The target is a CHC2-type zinc finger domain-containing protein from Planctomycetota, possibly one domain of a longer chain. The site in question combines a helix near its C-terminal end with loops from both ends of the sequence.

Target sequence: MPGLDFQLVREQVAMRDVLQLLQFEAVFRRGDQWRGPCPVHGSRSPRSRSFSVDVRLGRYHCFSCGSRGNTLELWAAVNDKSVFAAAVELCELLRVEIPWVTRW

The starting design, a 75-residue minibinder: GPKRLSDRQLRRTLARARRIERALKAGRPVRALDVVPIVEVMQNEPDRVSRSELRFGWRVFQGVPRQQRRRARAQ

Co-folded model of the target and the binder:
Amino acid sequence: MPGLDFQLVREQVAMRDVLQLLQFEAVFRRGDQWRGPCPVHGSRSPRSRSFSVDVRLGRYHCFSCGSRGNTLELWAAVNDKSVFAAAVELCELLRVEIPWVTRW
Amino acid sequence: GPKRLSDRQLRRTLARARRIERALKAGRPVRALDVVPIVEVMQNEPDRVSRSELRFGWRVFQGVPRQQRRRARAQ
Repeated sequence: MPGLDFQLVREQVAMRDVLQLLQFEAVFRRGDQWRGPCPVHGSRSPRSRSFSVDVRLGRYHCFSCGSRGNTLELWAAVNDKSVFAAAVELCELLRVEIPWVTRW
Repeated sequence: GPKRLSDRQLRRTLARARRIERALKAGRPVRALDVVPIVEVMQNEPDRVSRSELRFGWRVFQGVPRQQRRRARAQ
């Protein structure tokens, strides 16, 4: 079946790049830990801190809506798509070669 | 859980796969994003497509990386 090397995609797609594509504006930063309005559920206040993200490790968690995961899961959640679709889209937007895998 | 396509969405996806195969055979550019819905049907809902449609989707999937390699070599 056709597939992707999701680990390789995650290595080439930084959380900072995903956050920039989402136009995320942190309201609080302490080292690699940033907080701000959640792009998944769409916080109404620009001062919201419900969304917590570690930009080095590439992981997020929203304490309001419960959404959490890695870079691909964030893009998938925001855009209501599968992780597969998110990986392809992020590779295209960031001009990363798509690491196709076939296992027949 | 995984999102299941409606019958209308499935039919549209299969029709799109046929158009993409024609584009690949004609040498017209096809983006990786264009094949994502076809791959997702093959991965997530294989019981809703015939064996010939699965084979066809596989040919479409294989065509995109091959086209990308050809374009890279031509530059």

All structures and outcomes here come from computational prediction at the binding interface, not from measurement. Each mutant is built on, and compared with, the best design so far, called the reference. Edits always refer to binder residues. The first reference is the starting design, which the prediction cannot place reliably on the target.

The first mutant is Leu33Met, in the binder's second helix. Bottom line: predicted binding is about unchanged. Methionine is as greasy as leucine but more flexible, and this swap alone leaves the binder's position unresolved. The reference stays.

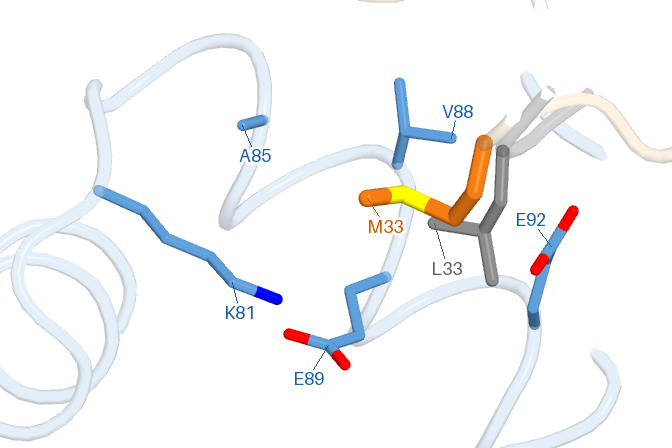
Leu33Met near the target's Ala85, Val88, Glu89 and Glu92, with the old side chain gray, the new one orange and target residues blue. Throughout, dashed lines are the polar contacts of just the one model drawn; the text counts only contacts that most of the models share.

With Met42Arg/Gln43Ala, the model suggests weaker binding than the reference. Further along that helix, a hydrophobic side chain becomes charged and a polar one is trimmed, but there is no dependable pose to explain the result.

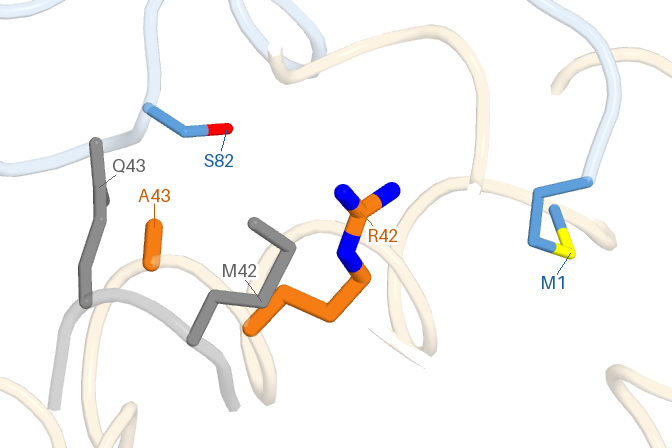
Met42Arg/Gln43Ala with the target's Met1 and Ser82, the old binder overlaid on the new pose.

The Ala32Lys mutant is expected to bind less tightly. A long, positive side chain replaces a methyl group in the second helix, and the binder still finds no definite place.

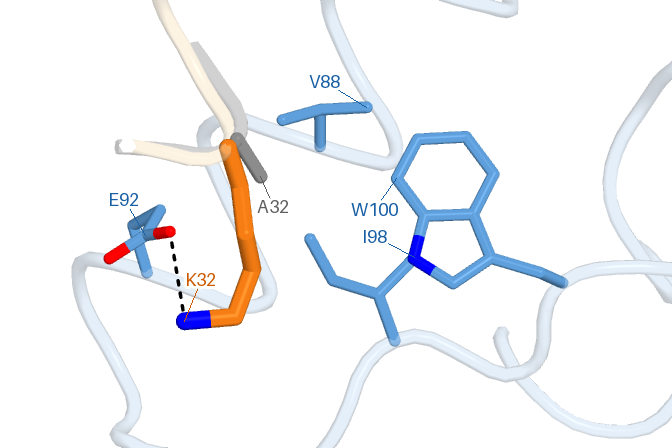
Ala32Lys beside the target's Val88, Glu92, Ile98 and Trp100.

For Leu33Lys/Glu40Phe, the computed effect on binding is unfavorable. The second helix gains a charge at one position and trades a charge for a ring at another. With the pose uncertain, neither edit can be singled out.

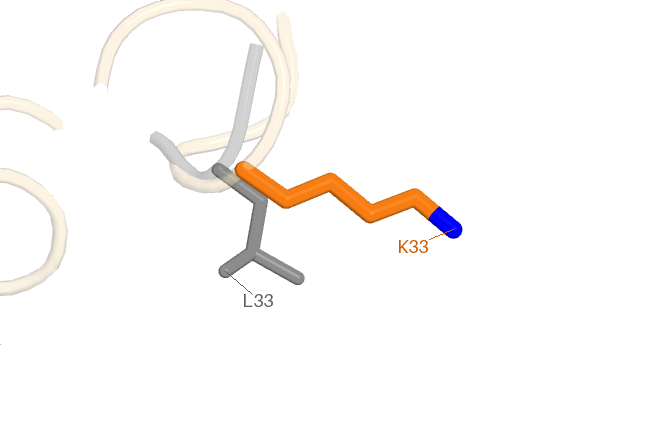
Leu33Lys, with the old binder overlaid on the new pose and no target residue near enough to draw.

What Ala32Val/Gln43His does to predicted binding is weaken it. Valine adds a branch that helices tend to dislike, and histidine replaces a flexible amide with a ring, but there are no trustworthy contacts to interpret.

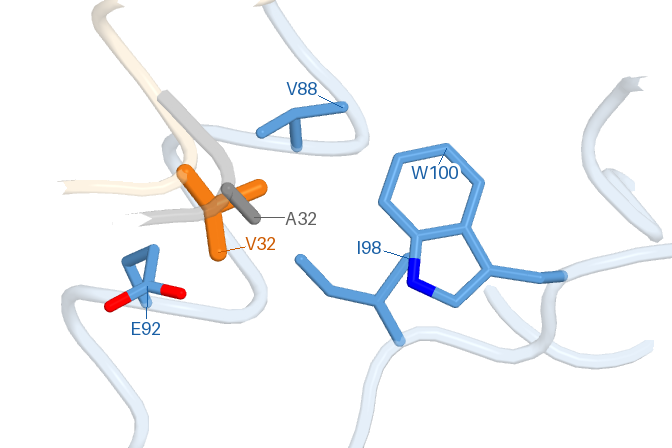
Ala32Val near the target's Val88, Glu92, Ile98 and Trp100.

The bottom line on Leu33Val/Gln43Leu/Phe61Met is poorer predicted binding. These edits reshape the second helix and remove an aromatic ring from the third. The docking remains unsettled, and the starting design is still the reference.

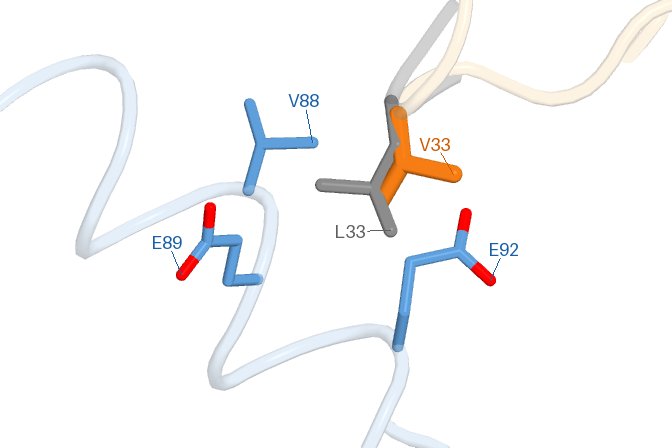
Leu33Val alongside the target's Val88, Glu89 and Glu92.

It seems from the model that Ala32Gly/Leu33Met binds more strongly, and a definite pose appears. The backbones of Gly32 and Met33 hydrogen-bond to the target's Glu92, while the methionine lies against the target's Val88 and Glu89. The first turn of a helix has free backbone NH groups that suit a carboxylate, and losing the methyl may let Glu92 approach them. Leu33Met alone was neutral, so the glycine appears to matter, though it may need the methionine too. Both edits enter the reference.

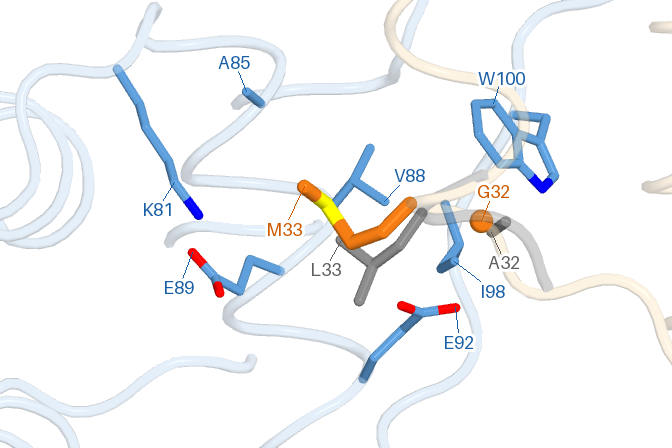
Ala32Gly/Leu33Met with the target's Ala85, Val88, Glu89 and Glu92.

Arg31Tyr/Val35Ala/Phe61Trp should, by prediction, bind far less tightly, and the pose dissolves. In the reference, the loop residue Arg31 only grazes the target's Glu92, but Val35 meets its Trp100 and Phe61 nestles against its Pro2, Trp100 and Thr102. Shrinking one partner of Trp100 while enlarging another may spoil the fit.

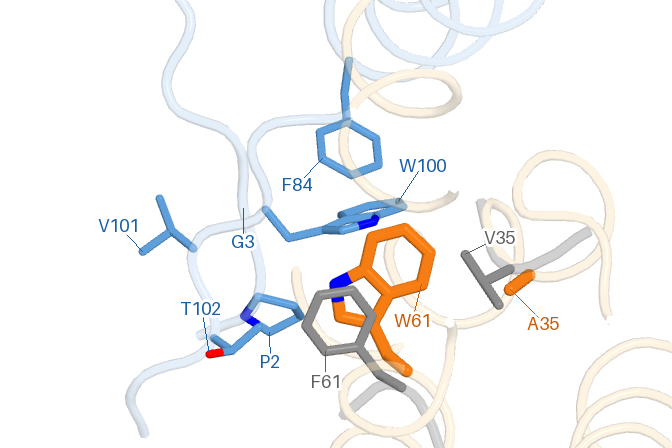
Val35Ala and Phe61Trp overlaid on the earlier pose, near the target's Pro2, Phe84, Trp100 and Thr102.

For Gly32Leu/Met42Phe/Trp58Phe, the modelled effect on binding is strongly unfavorable, again with no reliable placement. Met42 had touched the target's Pro2, and Trp58, in the third helix, its Met1, Pro2 and Trp104. Leucine could crowd the backbone's approach to Glu92, though the edits cannot be separated here.

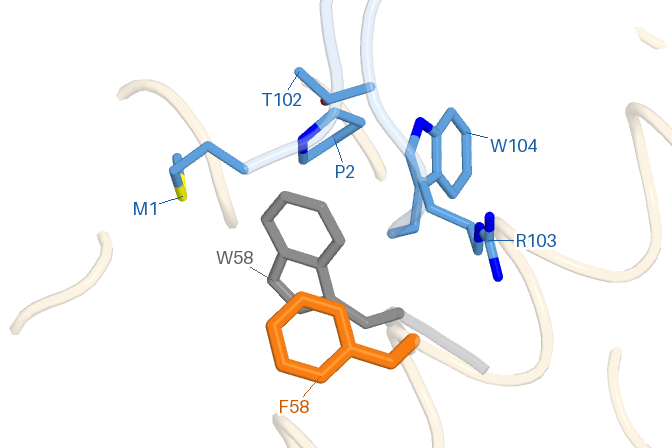
Trp58Phe among the target's Met1, Pro2, Thr102 and Trp104.

What Met42His/Arg59Val/Phe61Ile does to computed binding is weaken it greatly, leaving the pose uncertain. Arg59 had no lasting contact with the target, whereas Met42 and Phe61 both met its Pro2. Making one more polar and stripping the ring from the other plausibly disrupts that hydrophobic cluster.

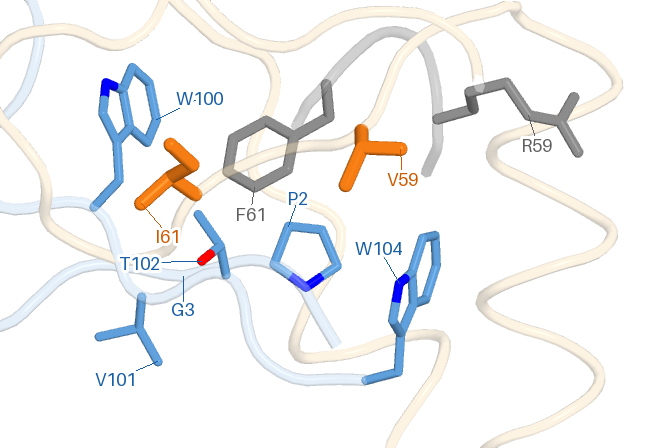
Arg59Val and Phe61Ile overlaid on the earlier pose, with the target's Pro2, Trp100, Thr102 and Trp104.

Bottom line on Pro65Val: greatly improved predicted binding. Both residues rest against the target's Trp100 and Thr102, so the local partners do not explain the gain. Proline lacks the backbone NH that a helix needs, and replacing it may steady the third helix while keeping a compact hydrophobic contact. Elsewhere, the binder's Glu40 and Gln43 reach the target's Phe84, and Gln43 leaves Met1. Val65 is carried forward.

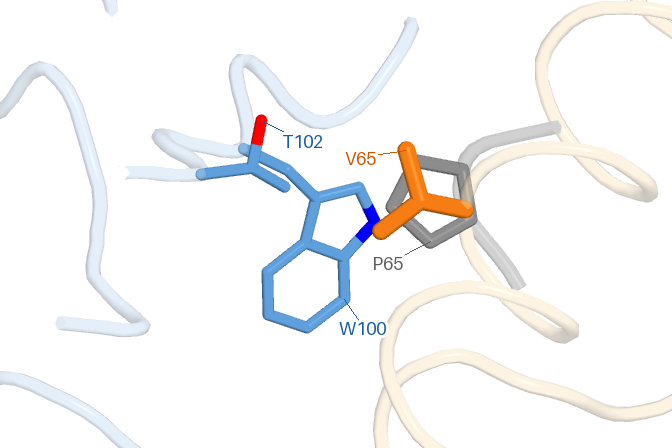
Pro65Val next to the target's Trp100 and Thr102.

The Val39Ile/Glu40Asp mutant seems, in the model, to bind less strongly. Ile39 keeps valine's contacts with the target's Pro2 and Phe84 and adds Trp100. Asp40, however, loses glutamate's hydrogen bond to the target's Ser82 and its contact with Phe84, from which Gln43 also slips away. Aspartate has the same charge but is one carbon shorter, so reach is a likely issue.

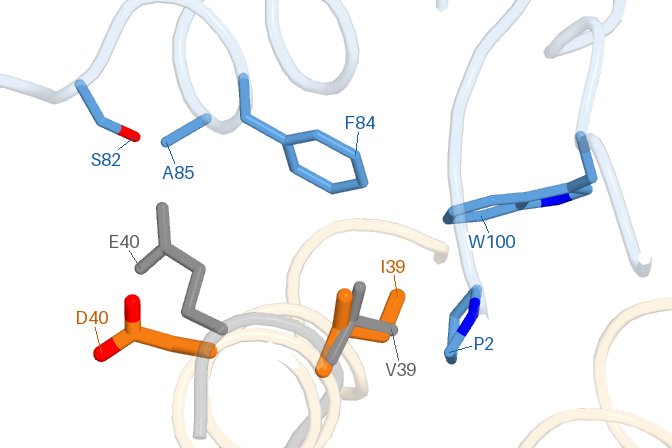
Val39Ile/Glu40Asp with the target's Pro2, Ser82, Phe84 and Trp100.

Arg31Ser/Pro46Arg/Trp58Phe is expected to bind more tightly. Ser31 skims the target's Glu92 as arginine did, and Arg46 brushes Trp104, where proline had no stable contact. Phe58 trades the target's Met1 for Thr102 and Trp104 while keeping Pro2. The binder's Met42 also gains Trp104, Phe61 gains Val101, and Gln43 moves from Phe84 back to Met1. The smaller ring may let the target's tail settle closer, although no edit is isolated. All three join the reference.

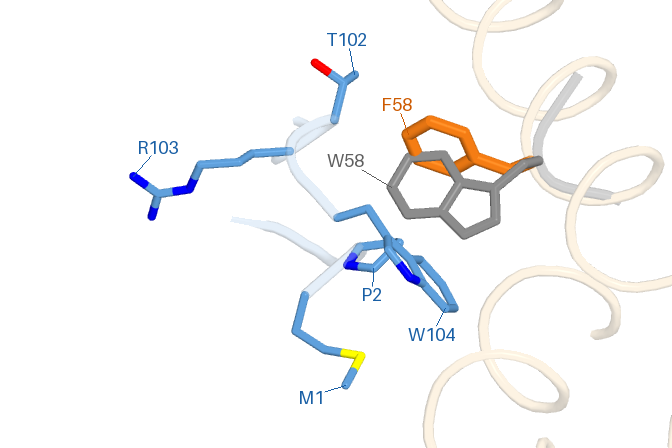
Trp58Phe surrounded by the target's Met1, Pro2, Thr102 and Trp104.

For Val39Met/Phe58Trp/Phe61His, the predicted effect on binding is very unfavorable. Met39 adds the target's Trp100 to valine's partners, but Trp58 and Met42 both lose Trp104, and His61 lets go of Val101 and Thr102. A looser hold on the tail is a plausible cause.

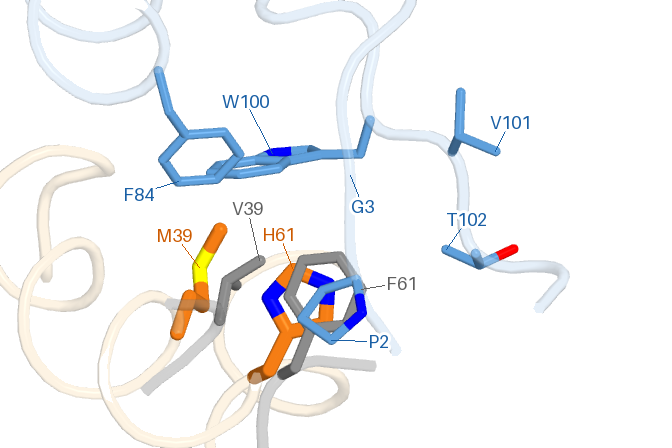
Val39Met and Phe61His near the target's Pro2, Phe84, Trp100 and Thr102.

What Leu54Tyr/Phe58Thr does to modelled binding is weaken it. Leu54, in the third helix, sat against the target's Trp104, while tyrosine makes only glancing contact with Met1, Pro2 and Trp104. Thr58 keeps Trp104 but seems too small to span Pro2 and Thr102 as well. Met42 again loses Trp104.

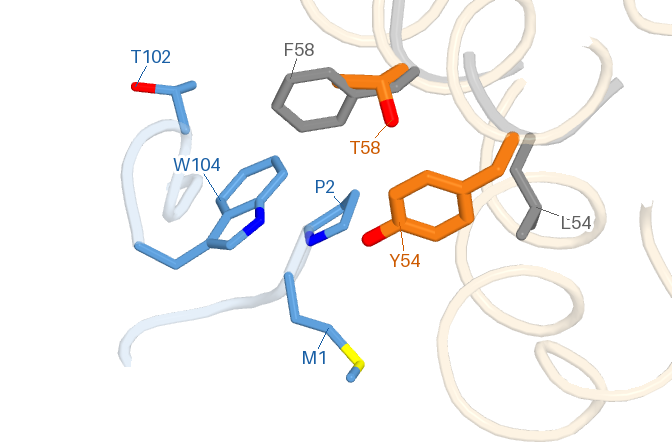
Leu54Tyr/Phe58Thr with the target's Met1, Pro2, Thr102 and Trp104.

The bottom line on Arg46Pro/Arg69Gly is that predicted binding hardly moves. Both arginines are marginal: Arg46 brushed the target's Trp104, and Arg69, in the third helix, its Glu97, Trp100 and Thr102. Pro46 has no lasting contact and Gly69 only grazes Glu97. This suggests that Pro46Arg added little to the earlier gain. The reference is kept.

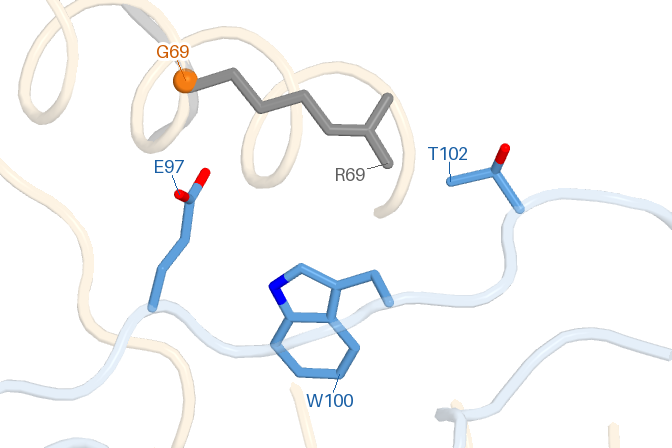
Arg69Gly near the target's Glu97, Trp100 and Thr102.

It seems that Glu40Trp/Phe58Met/Gln68Phe binds far less strongly in the prediction. Trp40 keeps neither the hydrogen bond to the target's Ser82 nor the Phe84 contact. Phe68, in the third helix, exchanges glutamine's hydrogen bond to Trp100 for contact with Ile98. Met58 loses Thr102, and Met42 loses Trp104. Extra hydrophobic bulk appears a poor substitute for well-placed polar groups.

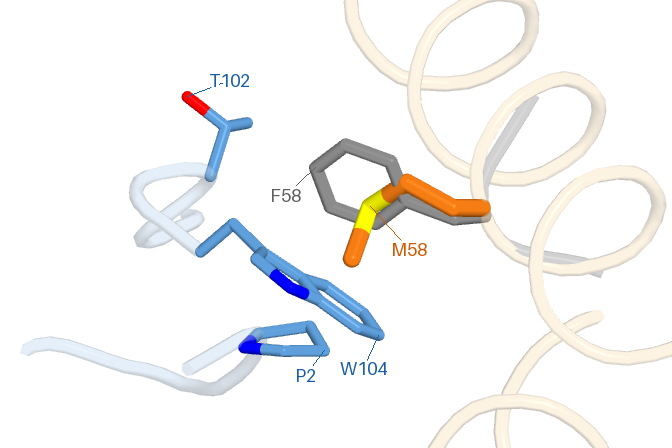
Phe58Met beside the target's Pro2, Thr102 and Trp104.

Phe61His on its own is expected to bind far less tightly. Histidine retains the target's Pro2 and Trp100 but loses Val101 and Thr102, while the binder's Met42 parts from Trp104 and Val65 from Thr102. A smaller, more polar ring apparently cannot hold these loops together, which could account for much of the loss with Val39Met/Phe58Trp/Phe61His.

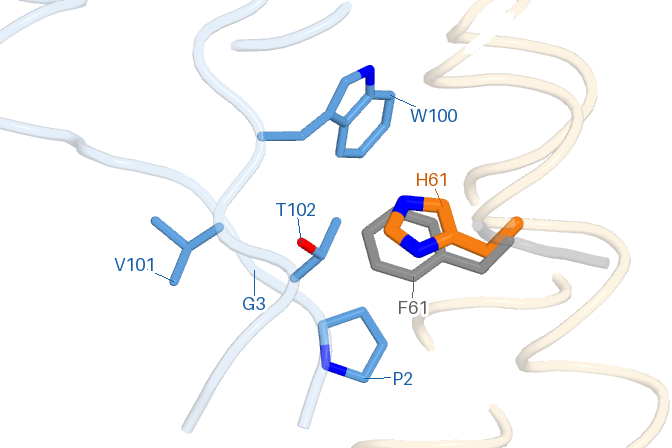
Phe61His among the target's Pro2, Trp100, Val101 and Thr102.

For Gly32Leu/Val36Ala/Phe61Met, the computed effect on binding is strongly unfavorable, and the binder can no longer be placed with confidence. The edits disturb Gly32 at the target's Glu92, Val36 against its Phe84, Ala85 and Val88, and Phe61 between its terminal loops. Any of them could contribute.

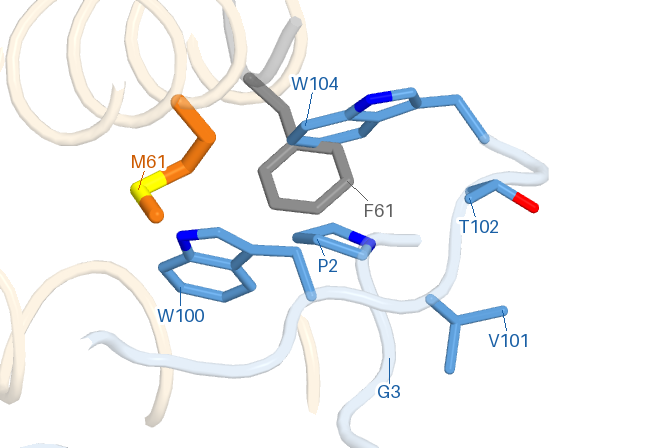
Phe61Met with the target's Pro2, Trp100, Val101 and Thr102.

The best design overall carries Arg31Ser/Ala32Gly/Leu33Met/Pro46Arg/Trp58Phe/Pro65Val. It has a confidently modelled interface and is predicted to bind far better than the start.

Final sequence: GPKRLSDRQLRRTLARARRIERALKAGRPVSGMDVVPIVEVMQNERDRVSRSELRFGFRVFQGVVRQQRRRARAQ

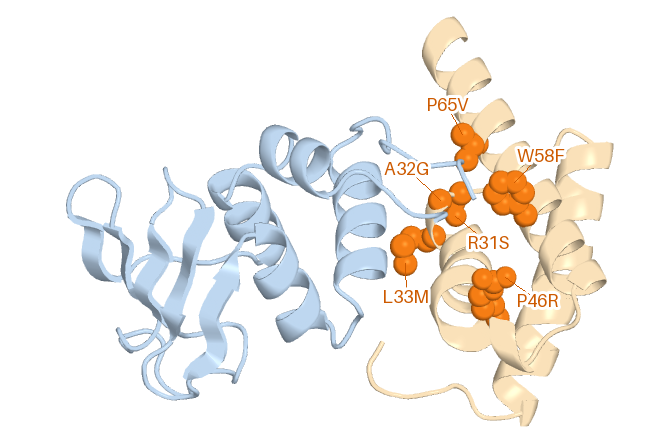
The final complex, with the target pale blue, the binder pale orange and side chains that differ from the start as orange spheres.

Against the target's helix, the predictions favor glycine at binder position 32 paired with methionine at 33, offering backbone hydrogen bonds to Glu92. Met33, Val36 and Val39 form a hydrophobic face over the target's Phe84, Ala85 and Val88, and Glu40 has the length to reach its Ser82.

Against the target's terminal loops, they favor hydrophobic side chains of the right size around Pro2, Trp100, Thr102 and Trp104. The best-supported choices are the binder's Phe61 and valine in place of proline at 65. Phe58, Val35, Met42 and Leu54 complete that surface, while Gln43 hydrogen-bonds to the backbone of the target's Pro2 and Gln68 to its Trp100.

The predictions argue against bulk at position 32, histidine at 61 and proline at 65. Mutants that shorten Glu40, or put aromatic rings at 40 and 68, also fare worse, though always alongside other edits. The peripheral arginines at 46 and 69 appear dispensable.